Designing a minibinder against a Paenibacillus esterase-domain protein

The surface this binder covers is an exposed strand, with neighbouring helices and loops, on a phospholipase/carboxylesterase/thioesterase domain-containing protein from Paenibacillus. All structures and outcomes here are computed predictions, plausible but untested by experiment.

Target sequence: MGGNGTWDFASRSPELFSAIVPISGWFEPDKAMLLKNVPIWAFHCVDDDVVHVSGTENMVKALTNIGGNIKVTYYSGLKHDHKVFHETYNNAELYTWLLTHKK

Starting sequence of the 86-residue binder: LKKNSKNKRYLVRIPPELSEESVEEIENGVVVEDGGERWLEFETLEDVIKALKIISERSSGLLRNTIRIFTEGKEPEDIPIIIDVP

In silico complex, binder last:
Amino acid sequence: MGGNGTWDFASRSPELFSAIVPISGWFEPDKAMLLKNVPIWAFHCVDDDVVHVSGTENMVKALTNIGGNIKVTYYSGLKHDHKVFHETYNNAELYTWLLTHKK
Amino acid sequence: LKKNSKNKRYLVRIPPELSEESVEEIENGVVVEDGGERWLEFETLEDVIKALKIISERSSGLLRNTIRIFTEGKEPEDIPIIIDVP
Repeated sequence: MGGNGTWDFASRSPELFSAIVPISGWFEPDKAMLLKNVPIWAFHCVDDDVVHVSGTENMVKALTNIGGNIKVTYYSGLKHDHKVFHETYNNAELYTWLLTHKK
Repeated sequence: LKKNSKNKRYLVRIPPELSEESVEEIENGVVVEDGGERWLEFETLEDVIKALKIISERSSGLLRNTIRIFTEGKEPEDIPIIIDVP
């Protein structure tokens, strides 16, 4: 479920969400237009050996090219580990960023 | 963030799959029911952030959540989000 879950669900119902936080995931860059107006902060470890970091990199590139609202943080040394999620949840900036996006 | 949070109240949705132990661990929240769902009510943004951290750490799969903000004299504002969880 950490693969494309957040990307996919939000792409099907983008109007439901003020912001989304994909972590260690992937999606189809050709579908980036569905998410153009959704604020996104994506997280991924560059040495992820289960879901390659290109899963996030390709989405960041696609969204940037169409003027999407995309923010990204990359980690190193964590691979595809629950520590990526722990590190993300300990980022106090994440929560203040989320609270700035109201419907 | 708001410079004067005294005039605000916050509801954080309690995911139905979150254990009661986890709910009890979340400090300074009062459980309330609204719209057929359970929420944790807080008076400060700081406590909301602490609650969201715990909820995210204790959830599995895909966390859909909502923060509802009540500001004196205004209609409630919702912040519906999705966060990936392990």

Substitutions always refer to the binder, and each design is compared with the parent sequence, the best one so far.

1. What is the expected affinity change for the R64Y and E77W design? A large decrease. In the parent sequence, Arg64 on the binder's fourth strand rests against target Phe17, while Glu77 on its fifth strand forms a salt bridge with target Lys102. Tryptophan cannot keep that charge pairing, but the new design cannot be placed reliably on the target, so the cause remains uncertain.

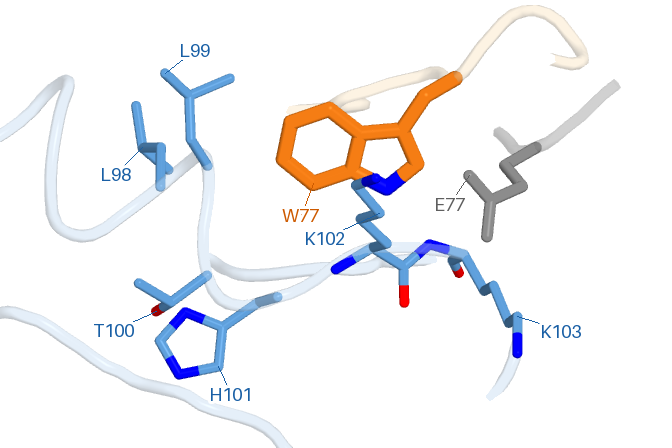
E77W near target Leu99, Lys102 and Lys103, with the old side chain gray, the new one orange and target residues blue. In every panel, a dashed line is a polar contact in that particular model; the description keeps to bonds found in a majority of the models.

2. Could I49L and E77H cost the binder some of its grip on the target? Yes, the predicted grip loosens. Ile49, on the binder's second helix, touches target Tyr95, whereas leucine finds no lasting partner. Binder His77 still meets target Lys102 but without the salt bridge, and neighbouring Asp78 loses its backbone hydrogen bond to target Lys103. Either substitution could be responsible.

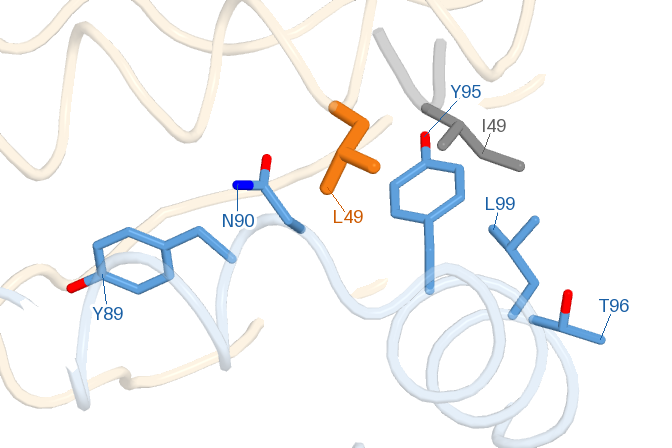
I49L beside target Tyr89, Tyr95 and Leu99.

3. How would you characterise the impact of I49W and P80V on the bound state? The modelled bound state is greatly destabilised. Binder Trp49 still reaches target Tyr95. On the binder's fifth strand, Val80 keeps backbone bonding to target Ser18 and contact with Phe17, but gives up proline's contacts with target Leu16 and Lys103. Tryptophan may be too bulky for its site, though its effect is not isolated.

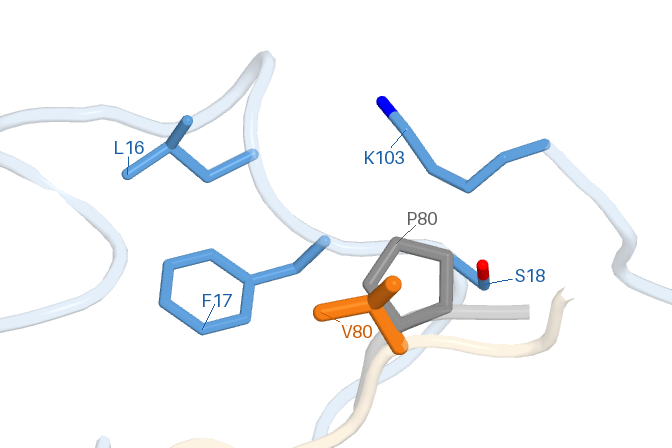
P80V among target Leu16, Phe17, Ser18 and Lys103.

4. What affinity change is expected from E57Y and D84W? A large decrease. Asp84, on the binder's fifth strand, makes hydrogen bonds with target Thr6, Val21, Ile23 and Tyr89; tryptophan retains only a backbone bond to Thr6. Binder helix position 57 also shifts its contact from target Tyr89 to His86. A large ring probably cannot fit where a short polar side chain supports this network.

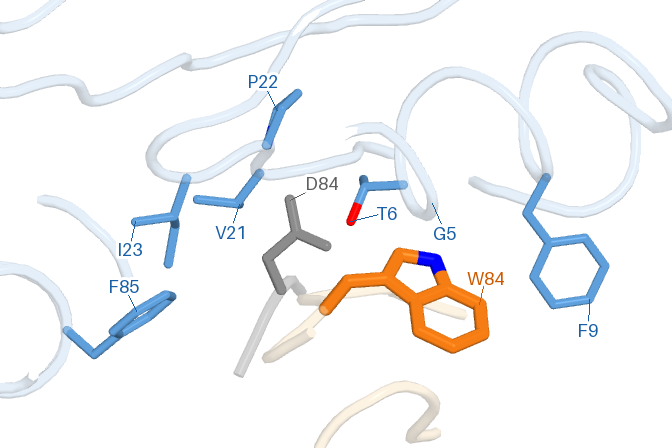
D84W with target Thr6, Val21, Pro22 and Ile23.

5. Could L52F and V85A weaken the binder's hold? No, the predicted hold tightens, and both enter the parent sequence. Binder helix position 52 lies against target Tyr95 before and after, while loop position 85 only grazes target Phe85 and Tyr89 either way. Binder Ile83 gains contacts with target Ile23 and Tyr89, suggesting that the strand settles differently, though neither substitution can be credited alone.

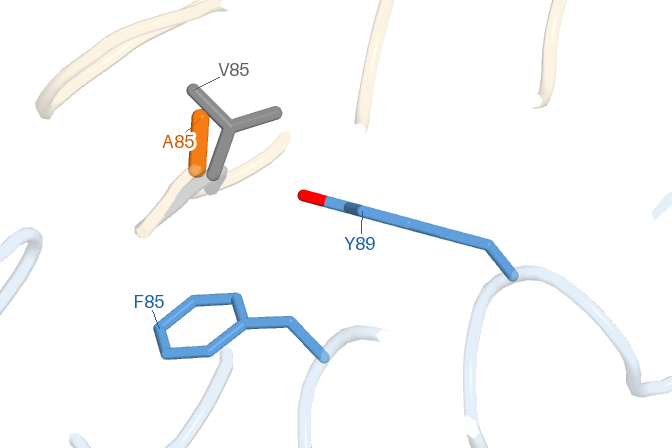
V85A next to target Phe85 and Tyr89.

6. What do S56L and I82L do to the bound state? They are predicted to stabilise it, and both are carried forward. On the binder's helix, Leu56 replaces a small polar serine against target Tyr89, plausibly a better match for the aromatic ring. On its fifth strand, Leu82 keeps isoleucine's contacts with target Thr6, Phe9, Phe17 and Ile20, adding target Ala10 and a backbone hydrogen bond to Ala19.

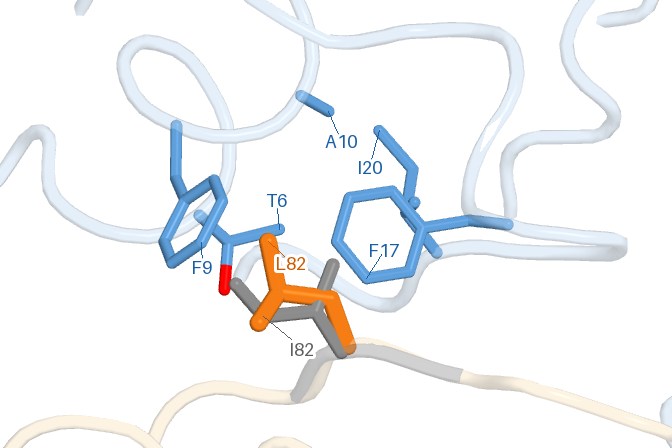
I82L among target Thr6, Phe9, Ala10, Phe17 and Ile20.

7. What is the expected affinity change with L56F and I79L? A decrease. Binder Phe56 reaches target Tyr95 as well as Tyr89, and Leu79, on the fifth strand, keeps isoleucine's contacts with target Leu99 and Lys102. However, the backbone bond between binder Asp78 and target Lys103 disappears. Disturbing the strand may outweigh the extra aromatic contact.

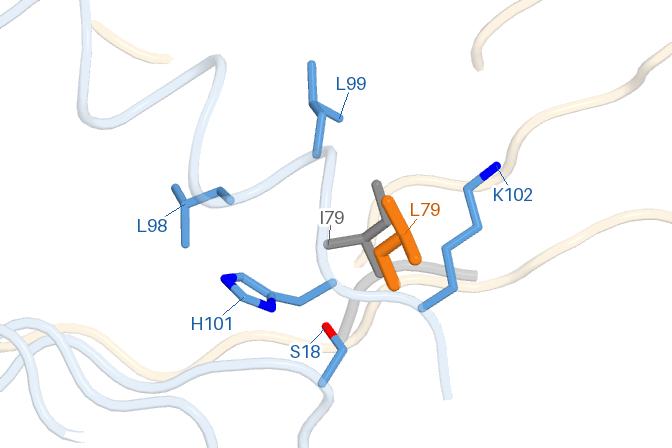
I79L near target Leu98, Leu99 and Lys102.

8. Could F52P and L62R cost the binder some grip? Yes, the modelled grip loosens sharply. Binder Pro52 still touches target Tyr95, but proline lacks the backbone hydrogen that a helix uses for bonding, and nearby binder Lys53 and Glu57 lose contacts. On the binder's fourth strand, Arg62 stays against target Gly5 and Thr6 but loses leucine's contact with Phe9. Helix distortion and a misplaced charge are both plausible causes.

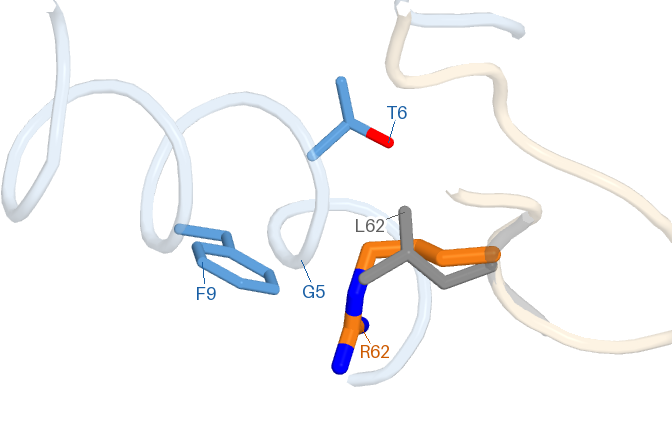
L62R beside target Gly5, Thr6 and Phe9.

9. How do L56Y and I83Y affect the bound state? It is predicted to be much less stable. Binder Tyr56 remains against target Tyr89. On the binder's fifth strand, Tyr83 keeps target Val21 and Tyr89 but loses Ile23, while binder Pro80 loses some of its bonding to target Ser18. The larger, polar-tipped rings may fit less well than the aliphatic side chains they replace.

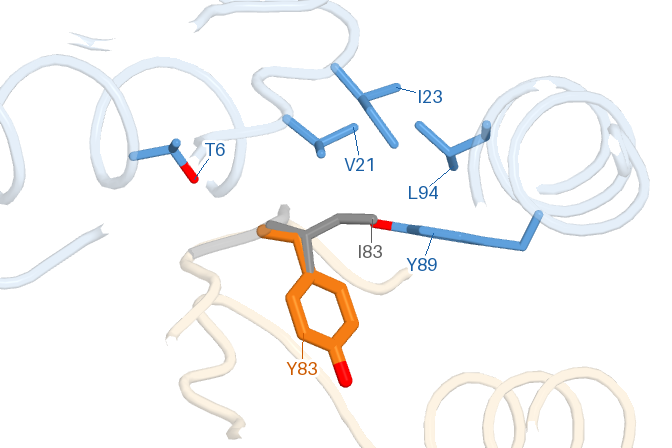
I83Y with target Val21, Ile23 and Tyr89.

10. What affinity change should we expect from P80Y and D84T? None to speak of, so the parent sequence stays. Binder Tyr80 loses target Leu16 but adds a backbone bond to Ala19. Binder Thr84 still forms hydrogen bonds with target Thr6, Val21, Ile23 and Tyr89. Set beside D84W, this suggests that a compact polar side chain matters more here than a negative charge.

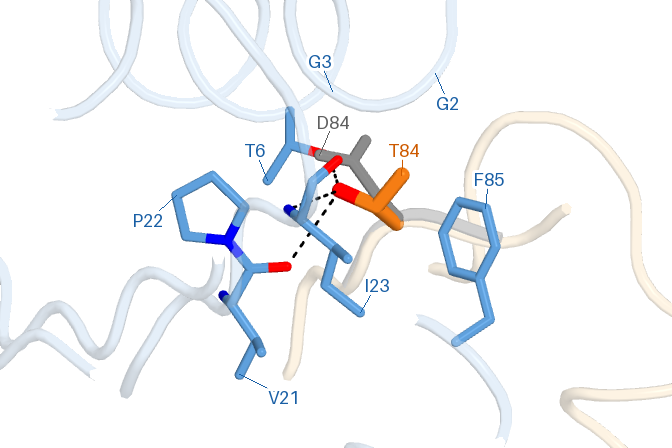
D84T among target Gly3, Thr6, Val21, Ile23 and Phe85.

11. Might I69W and I81M loosen the binder's grip? Yes, the predicted grip is far weaker. On the binder's fourth strand, Trp69 presses against target Leu99 and Lys102, which isoleucine only brushes. On its fifth, Met81 keeps the contact with target Leu98. Binder Asp84 loses a hydrogen bond to the backbone of target Thr6, but the contacts do not readily explain so large a drop.

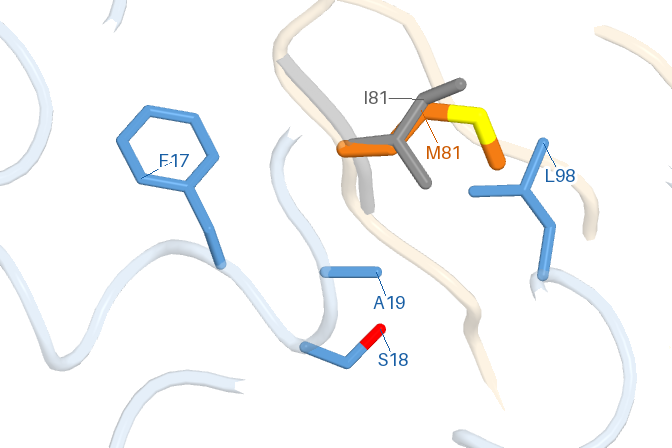
I81M near target Phe17, Ala19 and Leu98.

12. How would you describe the impact of P80D and L82A on the bound state? Its computed stability is essentially unaltered, and neither substitution is kept. Binder Asp80 sheds proline's side-chain packing, and of leucine's nonpolar partners, Ala82 retains only target Phe17. Backbone bonds to target Ser18, Ala19 and Val21 are present in the new design, so strand pairing may do much of the work at these positions.

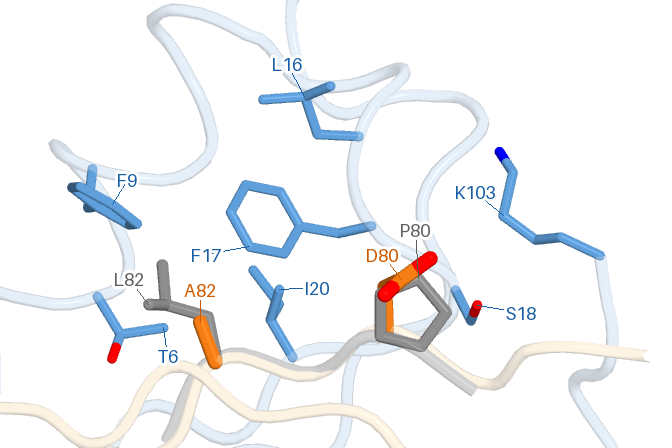
P80D and L82A with target Phe9, Leu16, Phe17, Ser18 and Ile20.

13. How is affinity expected to change with L56I and R64F? It decreases. Binder Ile56 still meets target Tyr89, and binder Phe64 touches target Phe9 in addition to Phe17. Meanwhile, hydrogen bonds from binder Glu57 to target His86 and from binder Asp84 to the backbone of target Thr6 are lost. These losses, or isoleucine's poorer suitability for helices, may offset the added contact.

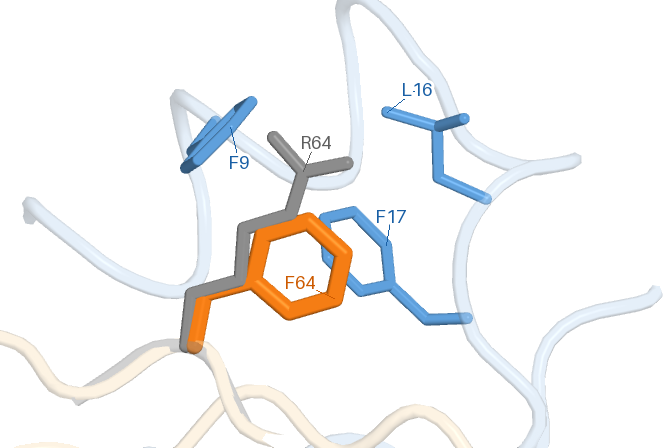
R64F beside target Phe9, Leu16 and Phe17.

14. Could L45M and F52H cost the binder some of its hold? Yes, the predicted hold slackens. Both binder helix positions keep their partners, Met45 against target Leu99 and His52 against target Tyr95, so the contacts offer no clear explanation. Histidine is more polar than phenylalanine and may suit this nonpolar patch less well.

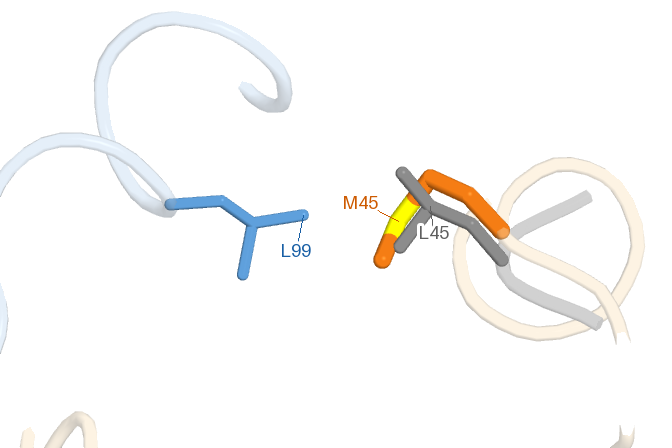
L45M next to target Leu99.

15. What impact do K53E and A85M have on the bound state? The modelled complex is strongly destabilised. Lys53, on the binder's helix, lies against target Tyr95, whereas the shorter, oppositely charged glutamate only skims that area. Binder Met85, like alanine, hardly reaches target Phe85 and Tyr89. Losing the lysine may matter, although binder Glu57 and Leu82 also lose contacts that either substitution could disturb.

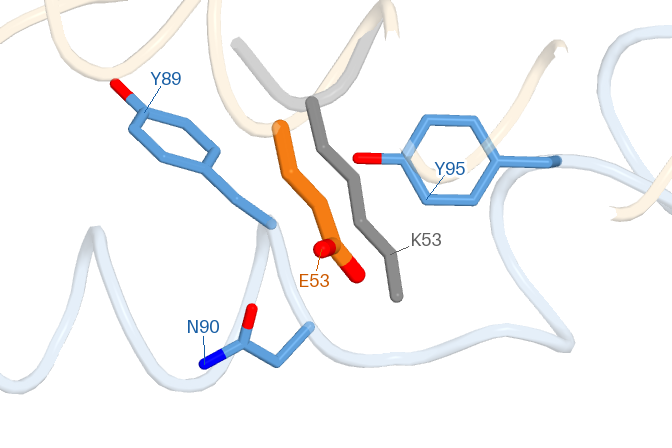
K53E near target Tyr89, Asn90 and Tyr95.

16. What is the expected affinity change for F52L with I79V? An increase, and this design becomes the parent sequence. Binder position 52 returns to leucine, still against target Tyr95, and the smaller Val79 keeps target Leu99 and Lys102. The binder's Arg64, Ile67 and Ile69 gain contacts with target Phe9, Leu99 and Lys102, respectively. Less bulk may let the fourth strand settle closer, even though binder Glu77 loses its salt bridge.

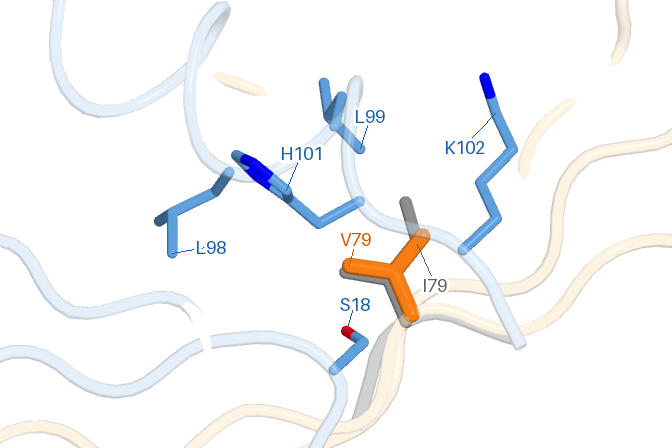
I79V near target Leu98, Leu99 and Lys102.

17. Could L45E and V79I cost the binder any grip? No, the predicted grip stays about as before, and the parent sequence is retained. Binder Glu45 still touches target Leu99, perhaps through the nonpolar stem of its side chain. Binder Ile79 keeps valine's partners, target Leu99 and Lys102, while binder Ile69 loses its contact with the latter. Both substitutions may be mild, or their effects may cancel.

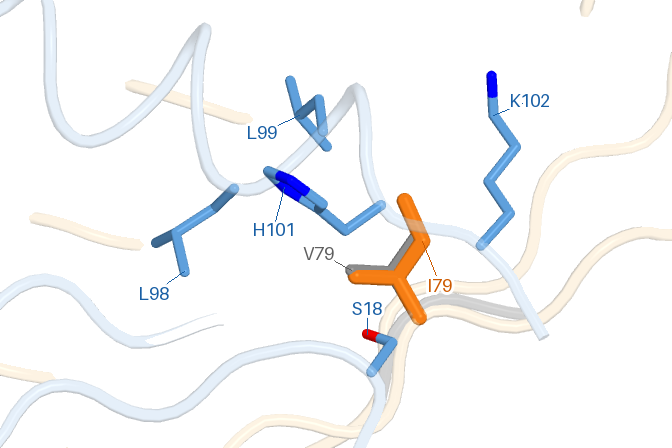
V79I beside target Leu98, Leu99 and Lys102.

18. How would you characterise the effect of I81W and I83F on the bound state? It is predicted to be greatly destabilised. Binder Trp81 stays against target Leu98, and binder Phe83 reaches beyond target Val21 to Tyr89, Leu94 and Leu98, while binder Arg64 loses target Phe9. The wider contact does not account for the result; large rings on the same face of the strand may crowd the interface.

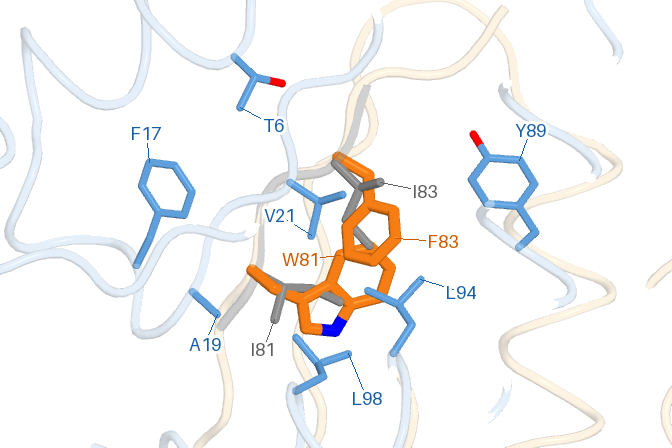
I81W and I83F among target Val21, Tyr89, Leu94 and Leu98.

The best overall is design 16, which differs from the start by S56L, I79V, I82L and V85A. It is predicted to bind far better than the start, with a confidently modelled interface.

Final sequence: LKKNSKNKRYLVRIPPELSEESVEEIENGVVVEDGGERWLEFETLEDVIKALKIILERSSGLLRNTIRIFTEGKEPEDVPILIDAP

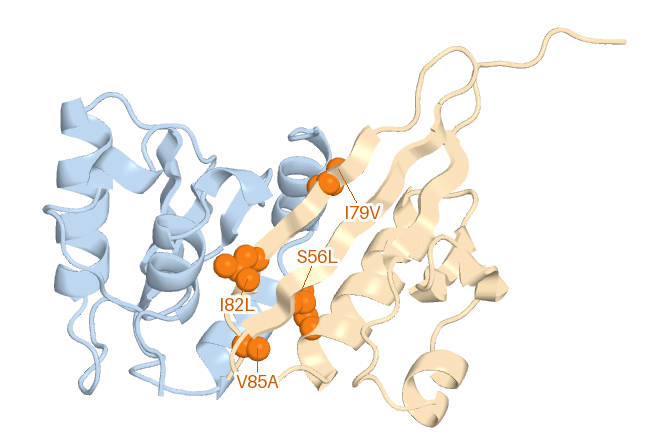
The final complex, with the target pale blue, the binder pale orange and side chains that differ from the start as orange spheres.

Against this target, the predictions favor a binder strand whose positions 80, 82 and 84 pair through the backbone with target Ser18, Ala19 and Val21. Side chains at 80 and 82 can vary in some combinations, while 84 appears to need a short hydrogen-bonding residue such as aspartate or threonine. On the strand's other face, the favored designs have valine or isoleucine at 79 and isoleucine at 81 and 83, meeting target Leu99, Leu98 and Val21.

Around that strand, the predictions favor the binder's Ile49, Leu52 and Leu56 against target Tyr95 and Tyr89, with binder Lys53 alongside, and the binder's Leu62 and Arg64 over target Phe9 and Phe17. They disfavor designs with aromatic rings at binder positions 49, 56, 64, 69, 77, 81, 83 or 84, proline or histidine at 52, arginine at 62 or glutamate at 53. Because the substitutions come in pairs, each of these warnings is an inference about the individual position.